Scientist: The target is a DUF1828 domain-containing protein from Dolosigranulum pigrum: MTDEIISIRKLENTSPHFTVYELLTDRLNHINDHIVIYKVVNNQGQSYLEDDGWTLNELKMYGIKISGSVSERIYELLADHHVYRGFEQDNLYTGICSEDEIGDEVTSLLDVISSIYKEFLE

The starting antibody Fv is: VH: QVQLVQSGAEVKKPGASVKVSCKASGYTFTSYRINWMRQAPGQGLEWMGWINPKSGKTTYADKFQGRVTFTLDTSISTAYMELSRLRSDDTAVYYCARSTRSNMFLDYWGQGTLVTVSS VL: DVVMTQSPLSLPVTLGQPASISCRSSQSLLFIDGNNYLHWYLQKPGQSPQLLIYLASRRFSGVPDRFSGSGSGTDFTLKISRVEAEDVGVYYCMQTFQEPLTFGQGTKLEIK

Structure prediction before any mutation:
Amino acid sequence: MTDEIISIRKLENTSPHFTVYELLTDRLNHINDHIVIYKVVNNQGQSYLEDDGWTLNELKMYGIKISGSVSERIYELLADHHVYRGFEQDNLYTGICSEDEIGDEVTSLLDVISSIYKEFLE
Amino acid sequence: QVQLVQSGAEVKKPGASVKVSCKASGYTFTSYRINWMRQAPGQGLEWMGWINPKSGKTTYADKFQGRVTFTLDTSISTAYMELSRLRSDDTAVYYCARSTRSNMFLDYWGQGTLVTVSS
Amino acid sequence: DVVMTQSPLSLPVTLGQPASISCRSSQSLLFIDGNNYLHWYLQKPGQSPQLLIYLASRRFSGVPDRFSGSGSGTDFTLKISRVEAEDVGVYYCMQTFQEPLTFGQGTKLEIK
């Protein structure tokens, strides 16, 4: 658990193949709400982090089309932070991470989310 | 541009130790793990473990546990691999390569360091 | 340990013809994020390995589009649509699903 996590809540309706934890963070988005991310853990104890699509879908709600130069710029930001974009859900997610390094992955994901908000919504 | 530059070839006798350096440039050294691999002459690639330059944390493949040590000098963005109690079957080219902290591909590799162990 | 098995181990190819290399893992490399943690490398004669394909199908920066990767779970394929002289070397698959990281035995591609 890093300094950036205010609270953790286990979600009840998870698959028999994985468990989801909601992570309320101390980072604020473009409207001063706390950014929420998720930790997804498989039955072997391996995990990854994701934003459940909130970041890119927020851009879409503000009328920003994620294509052409916007898409290229987002790809560059994601690559700088080793974060991936999901094809179908437009979620932002990390790769497999260990529990002893998950704090650094939280920071990386929050940094890219904040950078996207700053560049496109502020 | 990302670059990993390794120290030069070494010739050692059985029972000695060798220390190979890997100097990184063109990226934030503490944002990536340094992995070590080796390749015996005419053979495939074998992963030896990694070190995280931010935390100093290491993982060693079981085969090398107790004989290999990974260290750092972050002031010069350099990682080191030291292999002790050398045997003739440790003759190989040793590589460093970087990866992210998550489970990860090795995107940039050093040029390799030949270590020859012979009596 | 995850065992990675490549075939063929030797692949003579005529210039301009396609090539296909198979890699099989002893367990699934598909993670709950939807990605397969399987990567392809080329080691040209006298050089260190270079990344070609990551996460089974994604081309690394600067890799020509004649290289493509496919597959999921335990079976993966690297294809070269038209082999060029610079493609000579040993091809390795590697998994990063779990430690220890493991490589296939290599496939030596040669021009015949």

How does it sit?

Colleague: All structures and outcomes here are computed predictions, with no measured affinities behind them. H: and L: mark the antibody's heavy and light chains, each numbered sequentially; target residues have no prefix.

The heavy chain faces an acidic patch, where H:Arg33, H:Lys54, H:Lys57 and H:Arg101 form salt bridges with Glu101, Asp104, Asp100 and Glu105, respectively. CDR-L1 covers a strand surface around Val40, Tyr48 and Tyr93, along with loop residue Ile96.

Scientist: What does H:R101Y do?

Colleague: Besides its salt bridge, this CDR-H3 arginine lies against Asp104 and hydrogen-bonds to that residue's backbone and to Ser108, all on a target helix. With tyrosine, computed binding goes down sharply. No reliable pose emerges, plausibly because a neutral ring cannot replace a flexible cation beside these acids.

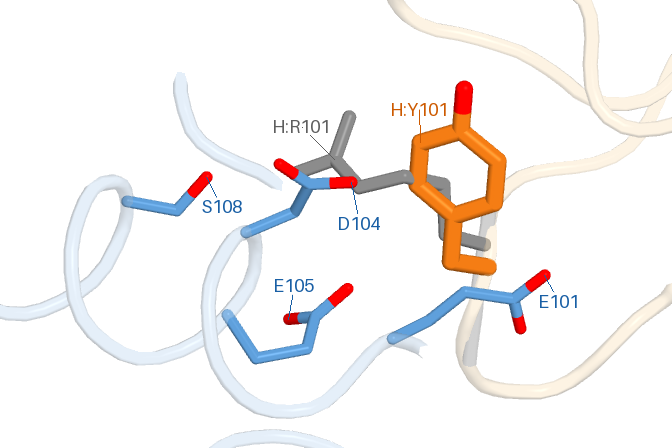
H:R101Y near Glu101, Asp104, Glu105 and Ser108, with the old side chain gray, the new one orange and target residues blue. Each close-up shows one of several predicted models, with close polar atoms joined by dashes; some don't hold up in repeat predictions, and the text doesn't count them.

Scientist: And H:K57N+L:Y37F, again from the start?

Colleague: H:Lys57 in CDR-H2 pairs with Asp100, while L:Tyr37 in CDR-L1 rests on Ile96 and hydrogen-bonds to its backbone. Predicted binding is greatly reduced, and the antibody's placement becomes uncertain. Losing the charge, the hydroxyl or both could be responsible.

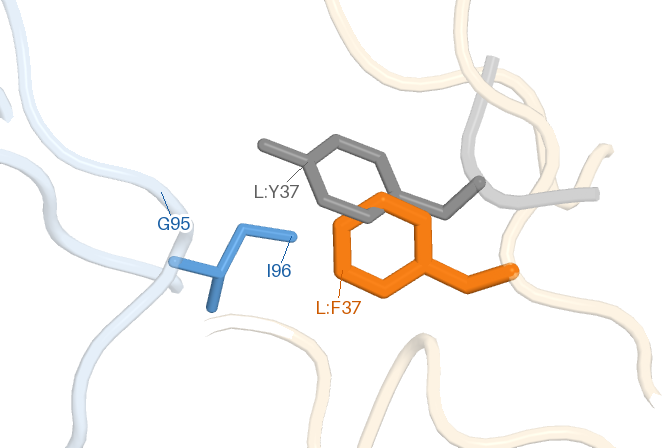
L:Y37F beside Gly95 and Ile96.

Scientist: What about H:R101S?

Colleague: This replaces the arginine spanning Asp104, Glu105 and Ser108 with a small polar residue. The predicted effect is strongly negative, with no dependable pose. Serine and tyrosine differ greatly in size, so the shared problem is probably the loss of arginine's charged, hydrogen-bonding tip. The start remains the running best.

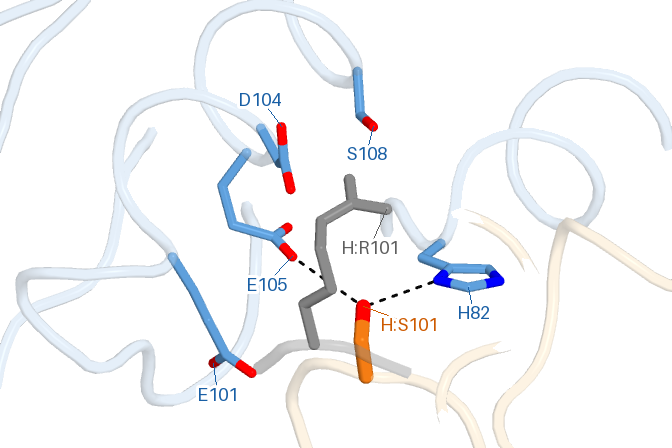
H:R101S with Asp104, Glu105 and Ser108.

Scientist: What happens with H:T100H+H:M104R?

Colleague: Both lie in CDR-H3. H:Thr100 touches His82, and H:Met104 has no consistent target partner. Computed binding goes up, making this the running best. H:His100 still meets His82, and H:Arg104 reaches Ile96. Elsewhere, L:Phe31 gains contact with Asn42, and L:Arg58 with Tyr84. Broader packing and extra positive charge near an acidic surface may help, though neither mutation can be credited alone.

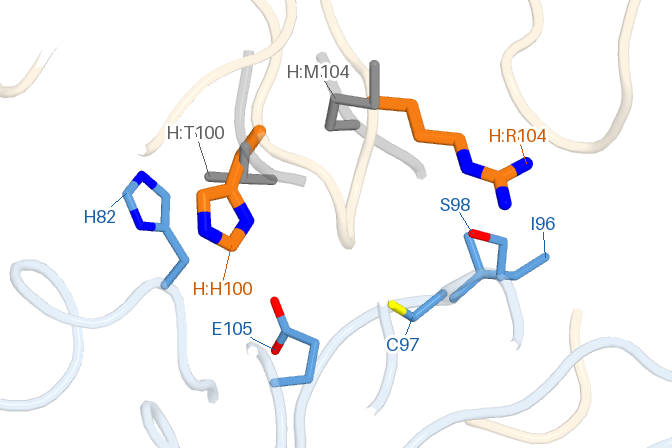
H:T100H+H:M104R near His82, Ile96 and Glu105.

Scientist: On that background, how does H:Y32W+L:I32M fare?

Colleague: H:Tyr32 in CDR-H1 touches and hydrogen-bonds to His82. L:Ile32 in CDR-L1 sits against Val40, Val41, Asn42 and Tyr48. The pair underperforms in silico and is dropped. Methionine keeps those neighbours and adds Phe18, but tryptophan touches His82 without the hydrogen bond, and L:Arg58 loses one to Tyr93. The polar losses may outweigh the added packing.

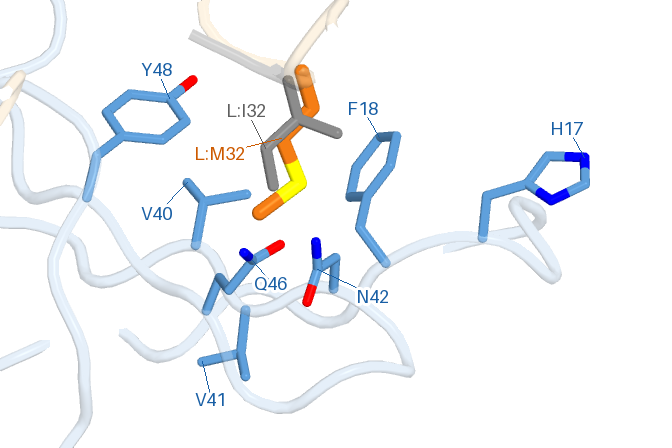
L:I32M among Phe18, Val40, Val41, Asn42 and Tyr48.

Scientist: And L:F31V+L:Y37I?

Colleague: These CDR-L1 rings share Ile96, with L:Tyr37 bonding to its backbone; L:Phe31 also covers Asn42, Gln46, Ser47 and Tyr48. The step is predicted to impair binding severely. Valine retains only Tyr48 and Ile96, and isoleucine touches Ile96 without the bond. H:Arg104 and L:Ile32 also lose contacts, although the heavy chain gains some at Gly95 and Ser98. The smaller side chains probably leave this surface poorly covered.

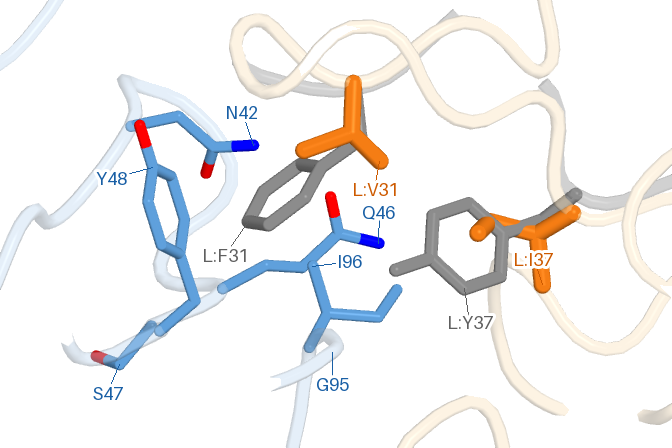
L:F31V+L:Y37I near Asn42, Gln46, Ser47, Tyr48 and Ile96.

Scientist: What does H:N103A change?

Colleague: In the running best, this CDR-H3 asparagine hydrogen-bonds to Tyr84. Predicted binding is reduced, so asparagine stays. Alanine still touches Tyr84, suggesting that nonpolar contact does not make up for the bond.

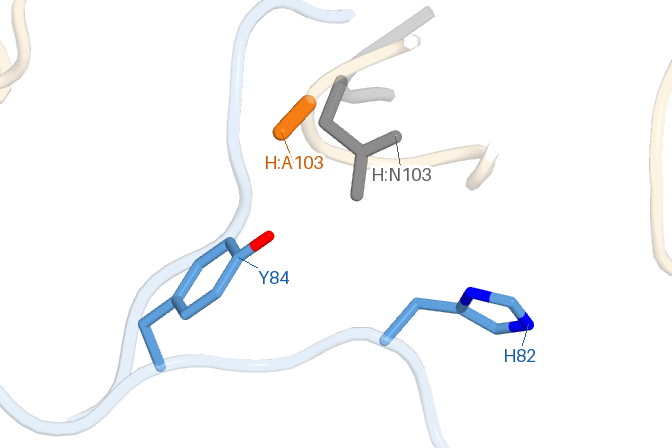
H:N103A beside His82 and Tyr84.

Scientist: How about H:Y32W+L:R58Y?

Colleague: H:Tyr32 bonds to His82, while L:Arg58 in CDR-L2 leans on Tyr84 and bonds to Tyr93. Computed binding goes down steeply. Tryptophan again keeps only the packing, and L:Tyr58 finds no lasting contact. Both losses may matter, since neither mutation appears alone.

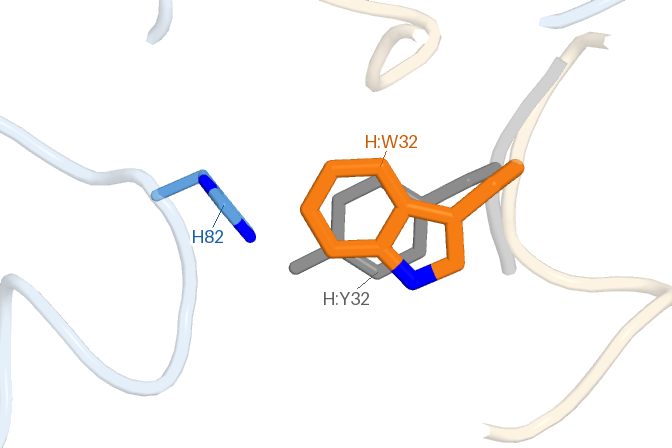
H:Y32W next to His82.

Scientist: And H:H100T+H:S102Y?

Colleague: In CDR-H3, H:His100 contacts His82, and H:Ser102 fits against Gly95 and Glu105. The predicted effect is heavily negative, leaving no trustworthy pose. Tyrosine may be too bulky for the serine's space, but the return to threonine could also contribute.

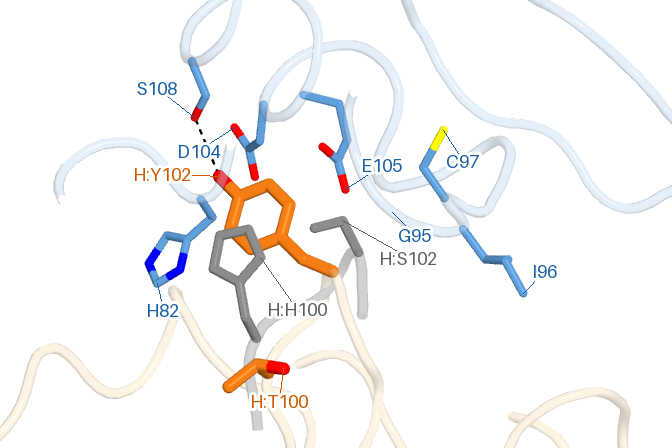
H:H100T+H:S102Y near His82, Gly95 and Glu105.

Scientist: What comes of H:S102P+H:N103L?

Colleague: This replaces the serine beside Gly95 and Glu105 and the asparagine bonded to Tyr84. It underperforms by a wide margin in silico. Proline meets His82 and Gly95, and leucine touches Tyr84 without bonding. Neighbouring H:Arg101 loses its bond to the Asp104 backbone and its packing against Glu101 and Glu105, which suggests a distorted loop.

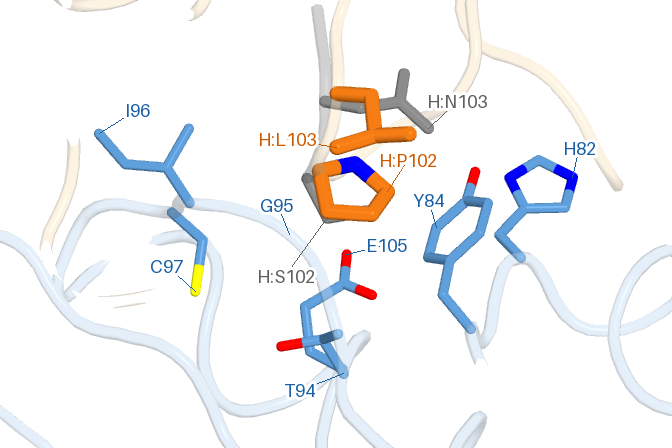
H:S102P+H:N103L with His82, Tyr84, Gly95 and Glu105.

Scientist: What about H:R33Y+L:I32V?

Colleague: H:Arg33 in CDR-H1 pairs with Glu101, and L:Ile32 covers Val40 through Asn42 and Tyr48. Predicted binding is much reduced, and the complex has no convincing arrangement. Removing the salt bridge is a plausible cause, as is shortening the hydrophobic side chain.

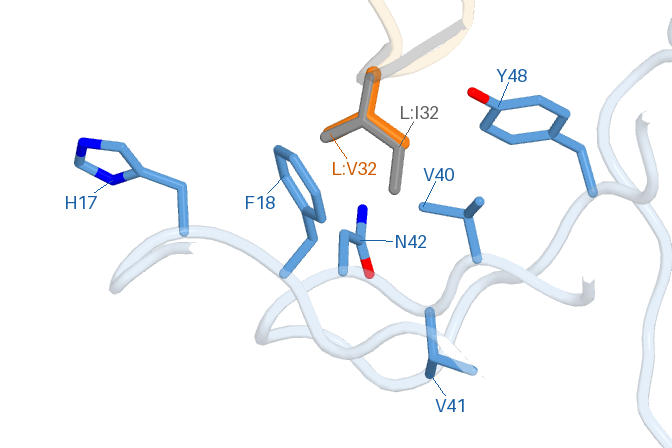
L:I32V near Val40, Val41, Asn42 and Tyr48.

Scientist: And H:R101N+L:Y54V?

Colleague: H:Arg101 engages Glu101, Asp104, Glu105 and Ser108, whereas framework residue L:Tyr54 just grazes Tyr84. The step is predicted to impair binding. Asparagine only brushes Ile96 and those acids, and valine has no stable contact. This fits a need for arginine's reach and charge, though the valine's share is unknown. The running best still carries only H:T100H+H:M104R.

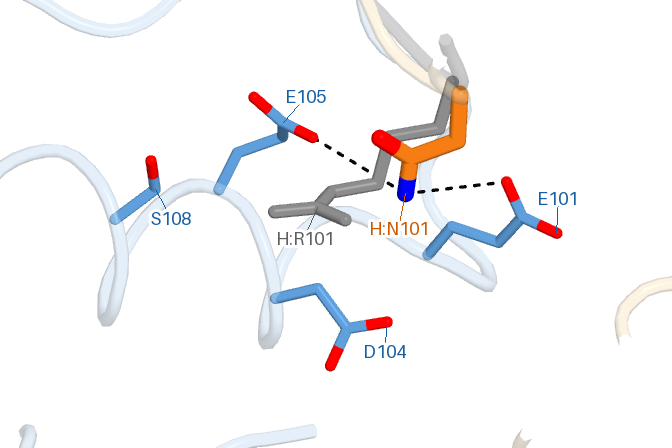
H:R101N with Glu101, Asp104, Glu105 and Ser108.

Scientist: What does L:N35D do?

Colleague: This CDR-L1 asparagine bonds to Tyr93 in the starting design but hardly reaches it in the running best. Predicted binding is improved, and the mutation is kept. Aspartate rests against Tyr93 and hydrogen-bonds to it, perhaps because a carboxylate is a stronger acceptor for the tyrosine hydroxyl.

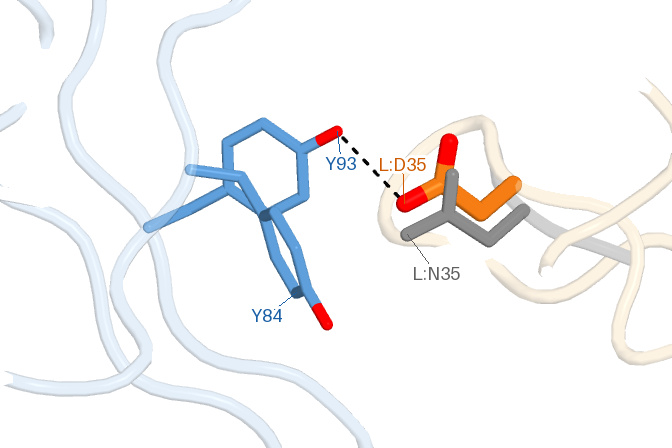
L:N35D beside Tyr84 and Tyr93.

Scientist: How does H:H100Y+L:F97L fare?

Colleague: H:His100 lies against His82, and L:Phe97 in CDR-L3 bonds to Gln46 through its own backbone. The predicted effect is positive, so both mutations stay. Tyrosine keeps the His82 contact and adds a hydrogen bond to Ser108, leucine preserves the backbone bond, and H:Asn52 gains a bond to Asp100. The added bonds may explain the gain, but the two mutations' effects cannot be separated.

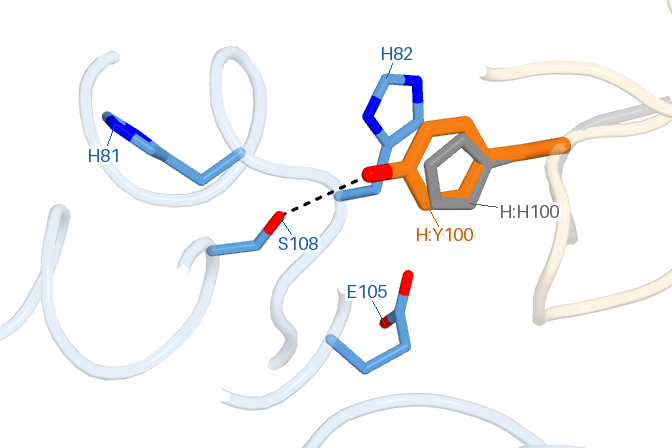
H:H100Y near His81, His82, Glu105 and Ser108.

Scientist: Which design is best overall?

Colleague: The one carrying H:T100Y+H:M104R+L:N35D+L:F97L relative to the start. Its predicted binding is greatly improved, and its interface is modelled with confidence: VH: QVQLVQSGAEVKKPGASVKVSCKASGYTFTSYRINWMRQAPGQGLEWMGWINPKSGKTTYADKFQGRVTFTLDTSISTAYMELSRLRSDDTAVYYCARSYRSNRFLDYWGQGTLVTVSS VL: DVVMTQSPLSLPVTLGQPASISCRSSQSLLFIDGDNYLHWYLQKPGQSPQLLIYLASRRFSGVPDRFSGSGSGTDFTLKISRVEAEDVGVYYCMQTLQEPLTFGQGTKLEIK

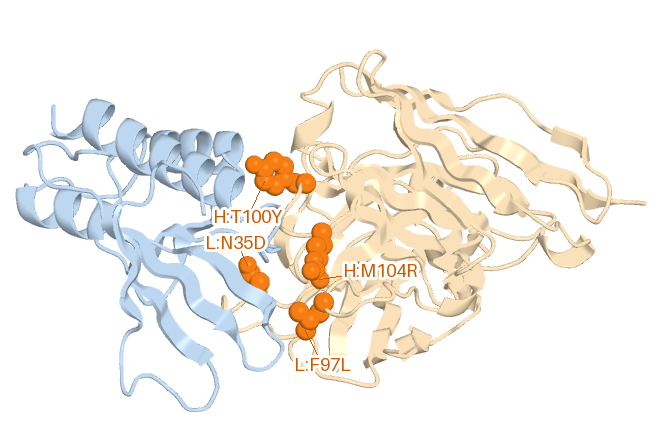
The final complex, with the target pale blue, the binder pale orange and side chains that differ from the start as orange spheres.

Scientist: What does this target want from a binder?

Colleague: The predictions favor positive side chains facing Glu101, Asp104 and Glu105. The evidence is clearest for H:Arg101, with H:Arg33 and H:Lys54 supplying further salt bridges. In the rest of CDR-H3, they favor H:Tyr100 spanning His82 and Ser108, small H:Ser102, polar H:Asn103 at Tyr84 and long H:Arg104 at Ile96.

On the light chain, they favor substantial hydrophobic cover from L:Phe31, L:Ile32 and L:Tyr37 around Tyr48 and Ile96, with L:Asp35 and L:Arg58 hydrogen-bonding to Tyr93.

They argue against replacing H:Arg101 or trading hydrogen bonds for packing alone. Shrinking the CDR-L1 rings, replacing H:Tyr32 with tryptophan, and putting bulk or proline in place of H:Ser102 also look unfavorable, although that evidence comes from paired mutations.